# Side-chain swaps in a minibinder against the protease Prp

The target was the ribosomal processing cysteine protease Prp from Bacillota.

Target sequence: MISVAITKRNNQYYSILFDGHAGYDDAGYDIVCSAVSVLVLNTINSIEKFTDDAMTTEFVEEDGHIFTTFPESLSEKSQVLLDAMLLGLEEIQKQYGDEYISLLYKEV

Starting binder: GRRIRIQITVAVPRSRDPGLRNVVAAATFLEEDDNGEVDFFINVFLLEVDEEELERFLNNPPDLLDFLRERFPEDFDDVDDDDDITIGFFR

Here is the predicted structure of the unmutated complex.
Amino acid sequence: MISVAITKRNNQYYSILFDGHAGYDDAGYDIVCSAVSVLVLNTINSIEKFTDDAMTTEFVEEDGHIFTTFPESLSEKSQVLLDAMLLGLEEIQKQYGDEYISLLYKEV
Amino acid sequence: GRRIRIQITVAVPRSRDPGLRNVVAAATFLEEDDNGEVDFFINVFLLEVDEEELERFLNNPPDLLDFLRERFPEDFDDVDDDDDITIGFFR
Repeated sequence: MISVAITKRNNQYYSILFDGHAGYDDAGYDIVCSAVSVLVLNTINSIEKFTDDAMTTEFVEEDGHIFTTFPESLSEKSQVLLDAMLLGLEEIQKQYGDEYISLLYKEV
Repeated sequence: GRRIRIQITVAVPRSRDPGLRNVVAAATFLEEDDNGEVDFFINVFLLEVDEEELERFLNNPPDLLDFLRERFPEDFDDVDDDDDITIGFFR
């Protein structure tokens, strides 16, 4: 199962933790892992391309680990991009099932 | 005028079908109007291609964009050749 933990602070995105493996197929064959990974990474890449917002990403490929933090306020562009990412993750979860992806939302 | 900017991120997991490869692509489209108002559209594409086709995309990423346009024309309806487009492969 992939765990995606989204943390907000003062109603703004603060961090995203993507961790684990979907278990839909073997490592290297898992299209559910790939779909979640490209959606998360493409959102990070889009924030870098389309905004000047501060962002730090830790990527540990062998563990299926992406941890992104937003140390400062986010522009409207980044908030919309992250909202769209979450909708996409919910659609992947709906299509393939809860046993492969878990979405957790936390206010800190 | 309306301006379109595109970010595409691609993974290529292995396929169980011999001679085929999977291409999983997330694409974000930024549309910005003259008033500075923005819309974002995100799509995730799943494709199976043969190994020759994958090699072509890895050696020339804009060919993947052309392939996506042909297969999903409604998603690329207003995208022209002058638009700001970035394609990245990972793994």

All structures and outcomes described here came from model predictions, and none from an experiment.

## The strands facing the target's helices

Round 1 paired V38E with G88F and was computed to be favorable. On the binder's third strand, Val38 had rested against the target's Lys77, and glutamate turned that contact into a salt bridge. On the fourth strand, Phe88 only grazed the target's Asn45, where glycine had made no steady contact. The charge pair was the likelier source of the gain, though the swaps were not separated. Backbone hydrogen bonds to the target's Asn42 and Lys49 were lost elsewhere, but both swaps were carried forward into the parent, the best design so far.

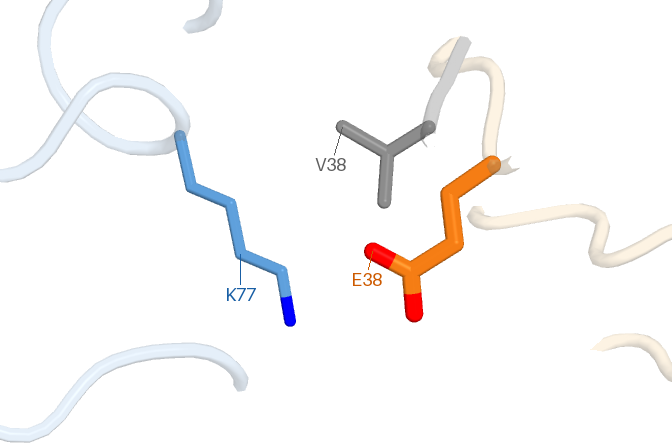
V38E beside the target's Lys77, with the old side chain in gray, the new one in orange and the target in blue. Each close-up shows one of several predicted models, with close polar atoms joined by dashes; a bond that most other predictions lack is treated as absent in the text.

In round 2, Q7A with T28S ranked far lower than the parent. The binder's first-strand Gln7 had lain against the target's Asn45, Ser46, Lys49 and Phe50, while its second-strand Thr28 had hydrogen-bonded to the target's Asn42 and Ser46. The variant could not be placed reliably, perhaps because trimming both side chains hollowed out this largely polar patch.

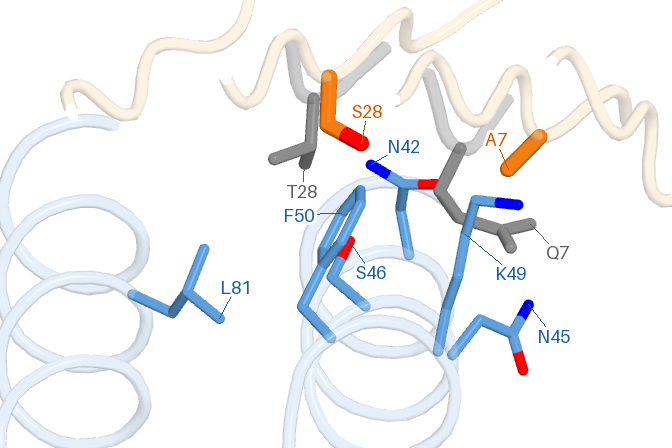
Q7A and T28S laid onto the parent's pose, near the target's Asn42, Asn45, Ser46 and Phe50.

I6T and A26L, in round 3, left the ranking about level. Binder position 6 skimmed the target's Lys49 and Phe50 either way. On the second strand, Leu26 kept alanine's contacts with the target's Val38 and Asn42 and also reached Leu39, but the binder's Thr9 lost hydrogen bonds, which may have offset the extra packing.

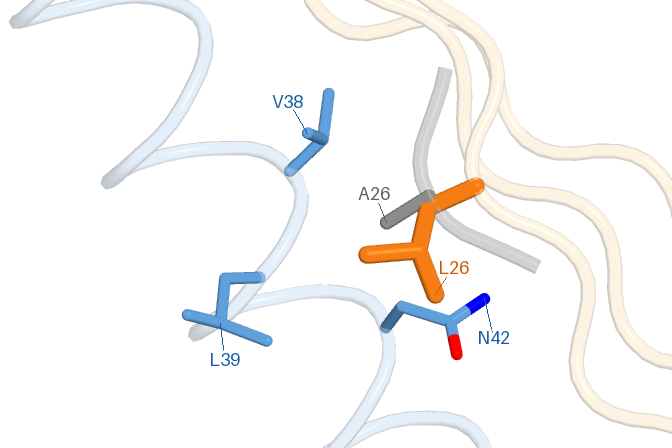
A26L with the target's Val38, Leu39 and Asn42.

## The loop at Tyr29 and the patch at Lys77 of the target

Round 4 tried I8L with R14F and was computed to be neutral. The binder's loop residue 14 kept its backbone hydrogen bond to the target's Gly28 and its contact with Tyr29. A bond between backbones needs no particular side chain, which probably explained the tolerance. First-strand position 8 stayed at the fringe of the target's Asn42.

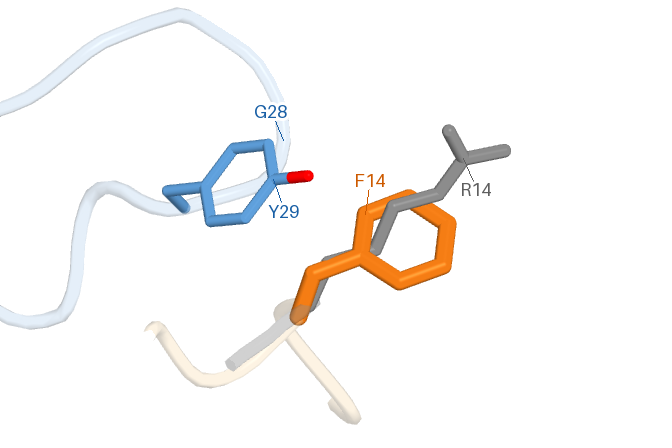
R14F next to the target's Gly28 and Tyr29.

With P13A and F40I, round 5 ranked alongside the parent. In the loop, alanine kept proline's contact with the target's Tyr29 but gave up Ser34. On the third strand, Phe40 had spanned the target's Phe50, Lys77, Val80 and Leu81, whereas isoleucine reached only the last two. That hydrophobic contact, with small gains elsewhere, apparently sufficed.

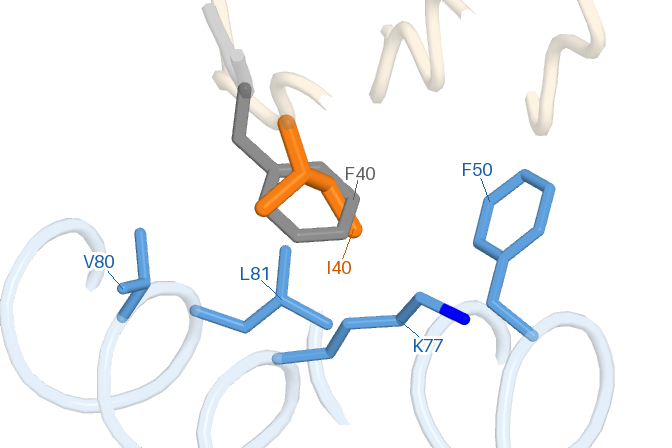
F40I among the target's Phe50, Lys77, Val80 and Leu81.

The round 6 pair, N22D and E38K, underperformed in silico. Second-strand position 22 only brushed the target's Ile31, before and after. At binder position 38, the salt bridge to the target's Lys77 gave way to two neighboring positive charges. Repulsion was a plausible cause, although the aspartate could have contributed.

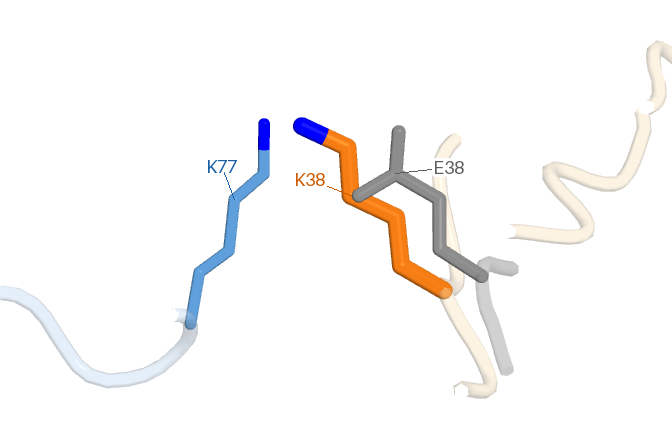
E38K beside the target's Lys77.

## The binder's tail and the flanking contacts

Round 7 combined I6A with F90I and outperformed the parent in silico. In the binder's tail, Phe90 had leaned on the target's Ser37 and Leu41; isoleucine kept both and added Val38, suggesting that a branched aliphatic group fitted this helix face better than a flat ring. The binder's Ala6 remained as peripheral as the isoleucine it replaced. Neither swap was tested alone, and both joined the parent.

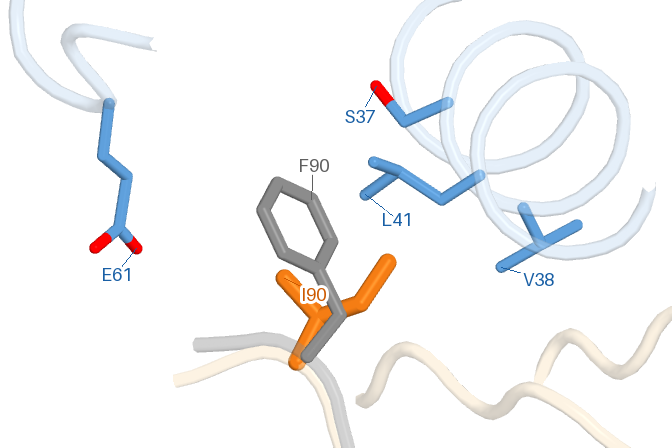
F90I with the target's Ser37, Val38 and Leu41.

P13Y with F40E, in round 8, was computed to be strongly unfavorable. The binder's Glu40 touched only the target's Lys77, abandoning Phe50, Val80 and Leu81, a greasy surface poorly suited to a carboxylate. In the loop, Tyr13 met the target's Ile31 in place of Tyr29, and the binder's Arg16 lost its hold on the target's Asp26 and Tyr29. Either disruption could have mattered.

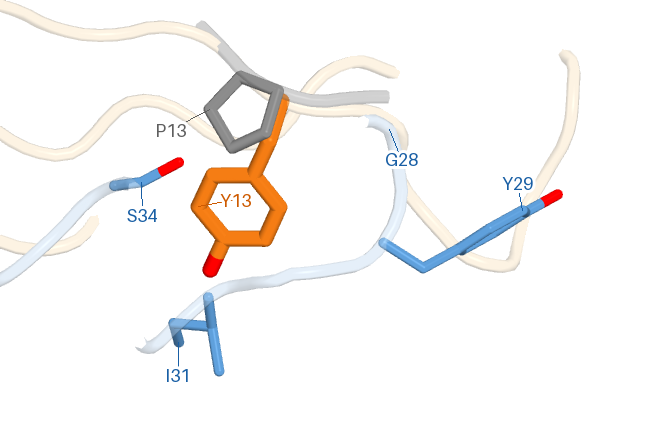
P13Y near the target's Tyr29, Ile31 and Ser34.

Round 9 brought V24A and A25V, with no appreciable change in rank. On the second strand, Ala24 kept the target's Ser34 and traded Ala35 for Val38, while binder position 25 stayed marginal. One small nonpolar contact seemed to stand in for another.

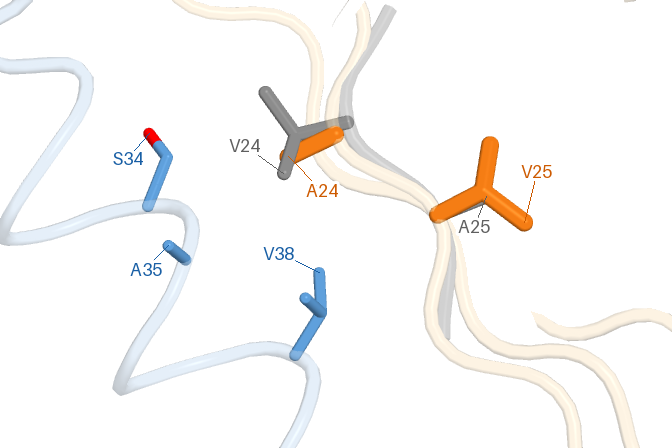
V24A and A25V opposite the target's Ser34, Ala35 and Val38.

The round 10 variant, A25K with L46E, was expected to be a much weaker binder. These second- and third-strand positions hardly reached the target's Val38 and Ile31, before or after, so their own contacts did not explain the drop. The effect may have been indirect, since the binder's Gln7 left the target's Phe50 and its Pro13 left the target's Tyr29 and Ser34.

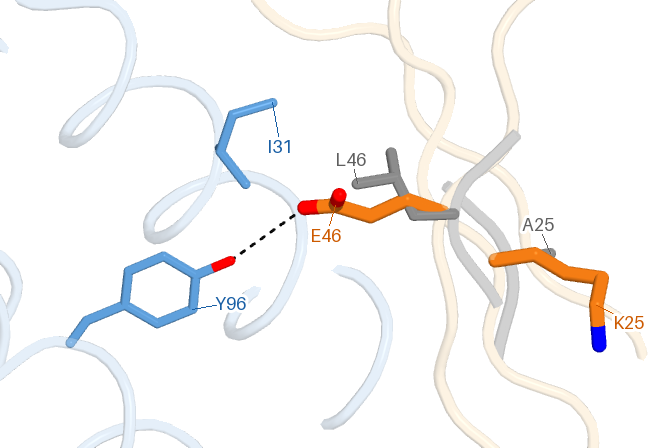
A25K and L46E with the target's Ile31 and Tyr96.

## The target's acidic loop and the rim around its Phe50

Round 11, R16H with F40L, came out about even in silico. The binder's loop residue Arg16 had formed salt bridges with the target's Asp25 and Asp26; histidine instead hydrogen-bonded to Asp25 and stayed against Tyr29. The binder's Leu40 lost the target's Phe50 but held Lys77, Val80 and Leu81, again suggesting that hydrophobicity mattered more there than a ring.

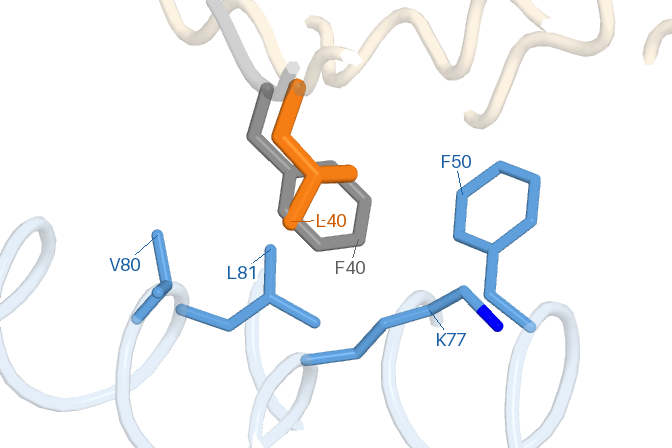
F40L among the target's Phe50, Lys77, Val80 and Leu81.

R5L and R14M were computed to make little difference in round 12. On the first strand, Leu5 lost arginine's contact with the target's Phe50, but the binder's Ala6 took it up and gained a backbone hydrogen bond to the target's Lys49, possibly compensating. In the loop, Met14 preserved the backbone bond to the target's Gly28.

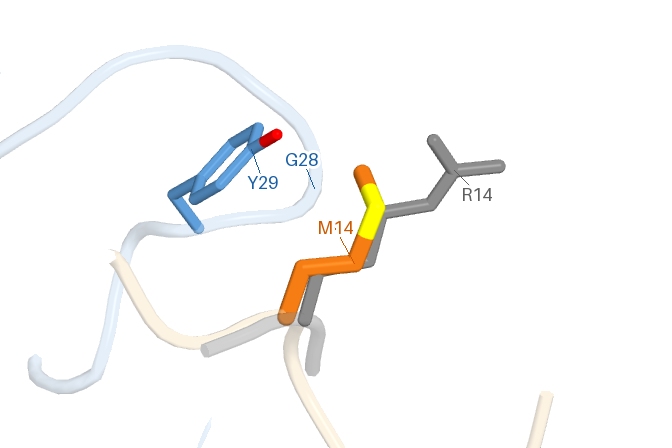
R14M next to the target's Gly28 and Tyr29.

In round 13, N22D with L30K ranked lower. The binder's Asp22 now lay against the target's Ile31, and its second-strand Lys30 replaced leucine against the target's Phe50. Both swaps set a charge beside a nonpolar side chain, where shedding water probably cost more than it returned.

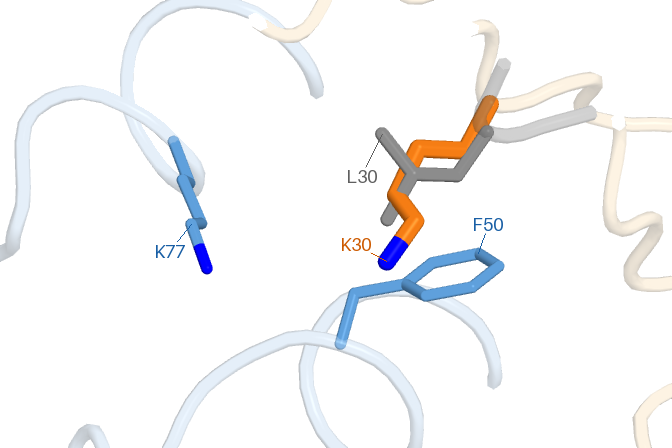
L30K with the target's Phe50 and Lys77.

Round 14 joined S15I to L30E and underperformed badly in silico. No trustworthy placement emerged, so the new contacts were unknown. The binder's loop residue Ser15 had only skirted the target's Tyr29, which made replacing leucine with an acid beside the target's Phe50 the likelier culprit.

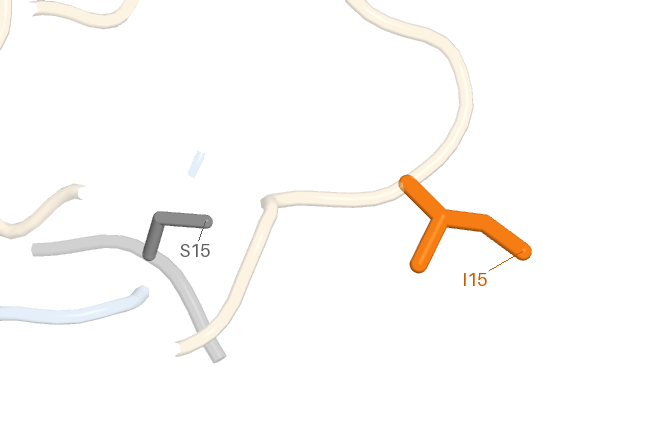
S15I laid onto the parent's pose, with no target residue near enough to draw.

R5Y plus R16Y, in round 15, was computed to be unfavorable. The binder's Tyr5 still met the target's Phe50. Its Tyr16 exchanged arginine's salt bridges for hydrogen bonds to the target's Asp30 and Tyr24 backbone, while its Arg14 lost the backbone bond to the target's Gly28. Histidine had shed the same bridges without evident cost, so a displaced loop seemed a better explanation than lost charge.

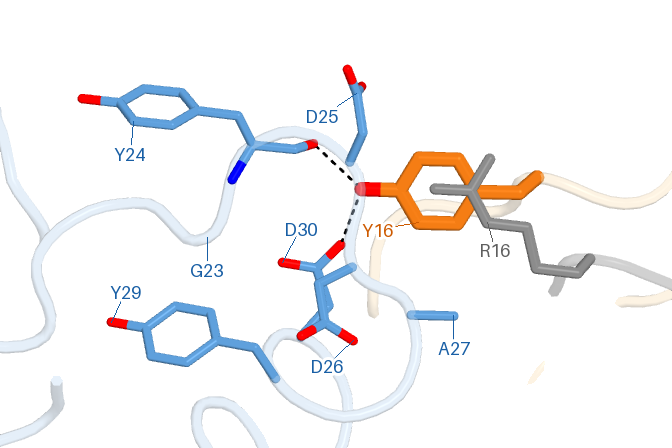
R16Y near the target's Tyr24, Asp25, Asp26, Tyr29 and Asp30.

## Along the binder's first strand

Round 16 made Q7L and V24A, giving what was expected to be a weaker binder. The binder's Leu7 retained the target's Asn45 and Phe50 and gained Lys49 and a backbone bond to Asn42, but lost Ser46. The binder's Thr9 and Thr86 also lost hydrogen bonds. V24A made the same trade that had been tolerated in round 9, so suspicion fell on removing glutamine's amide from polar surroundings.

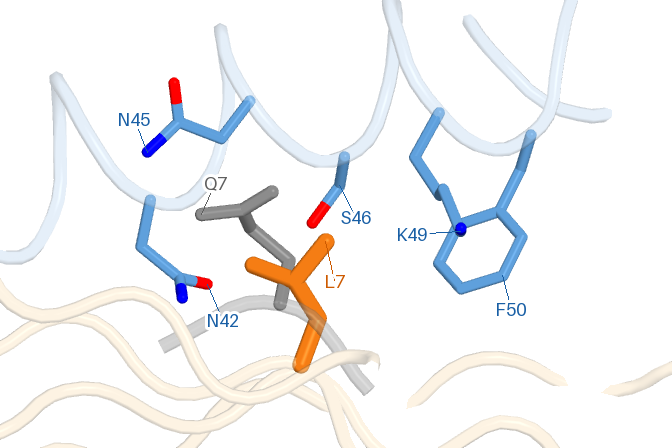
Q7L with the target's Asn42, Asn45, Ser46, Lys49 and Phe50.

The swaps of round 17, R5K and R91H, ranked below the parent. The binder's Lys5 stayed on the target's Phe50, and its terminal His91 just reached the target's Glu61, where arginine had lacked a steady partner. The binder's loop lost contacts with the target's Gly28 and Tyr29, for reasons these local changes did not reveal.

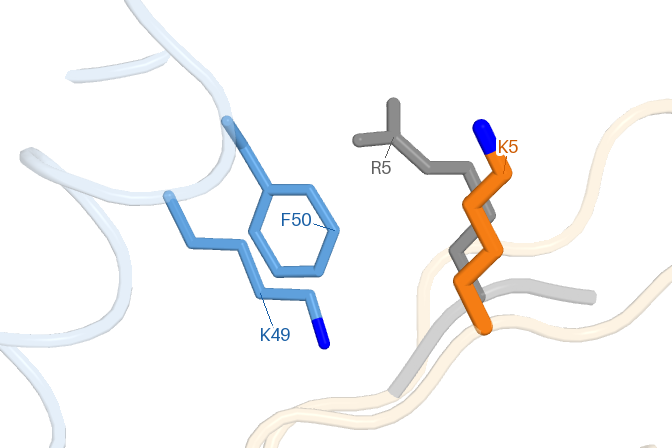
R5K beside the target's Lys49 and Phe50.

In round 18, T9F with E38D underperformed in silico. The binder's Thr9 had hydrogen-bonded to the target's Asn42 and Asn45; phenylalanine covered both, along with Val38 and Leu41, but bonded to neither. The binder's Gln7 gained hydrogen bonds while losing the target's Phe50. Since the binder's Asp38 kept the salt bridge to the target's Lys77, the bulky ring was the more probable cause.

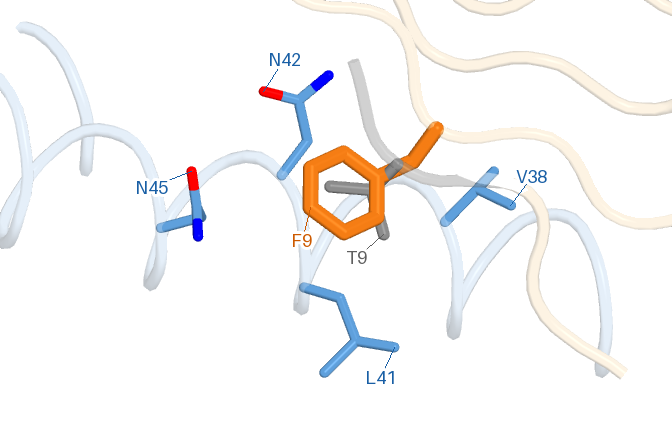
T9F against the target's Val38, Leu41, Asn42 and Asn45.

## The whole interface

The best design was the parent from round 7, carrying I6A, V38E, G88F and F90I. It ranked higher than the start, and its interface was predicted with confidence.

Final binder: GRRIRAQITVAVPRSRDPGLRNVVAAATFLEEDDNGEEDFFINVFLLEVDEEELERFLNNPPDLLDFLRERFPEDFDDVDDDDDITIFFIR

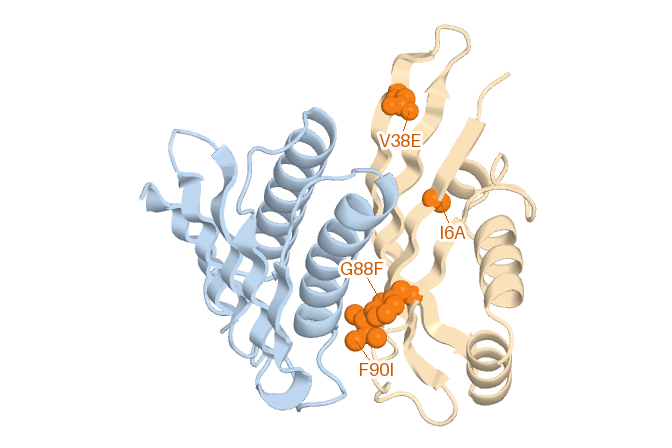
The final complex, with the target in pale blue, the binder in pale orange and the side chains that differ from the start as orange spheres.

At the center, the predictions favored polar binder residues, Gln7, Thr9 and Thr28, against the target's Asn42, Asn45 and Ser46. Around them they favored hydrophobic side chains: leucine at binder position 30 for the target's Phe50; phenylalanine, leucine or isoleucine at 40 for the target's Val80 and Leu81; and isoleucine at 90 for the target's Val38 and Leu41. They also favored an acid at binder position 38 facing the target's Lys77, and a loop seated on the target's Gly28 and Tyr29, with latitude at binder position 14 and arginine or histidine at 16.

Because the swaps came in pairs, these preferences remained inferences. The changes to avoid, by the same predictions, were charges beside nonpolar surfaces, a positive charge facing the target's Lys77, smaller or greasier residues in the polar center, and swaps that unseated the loop.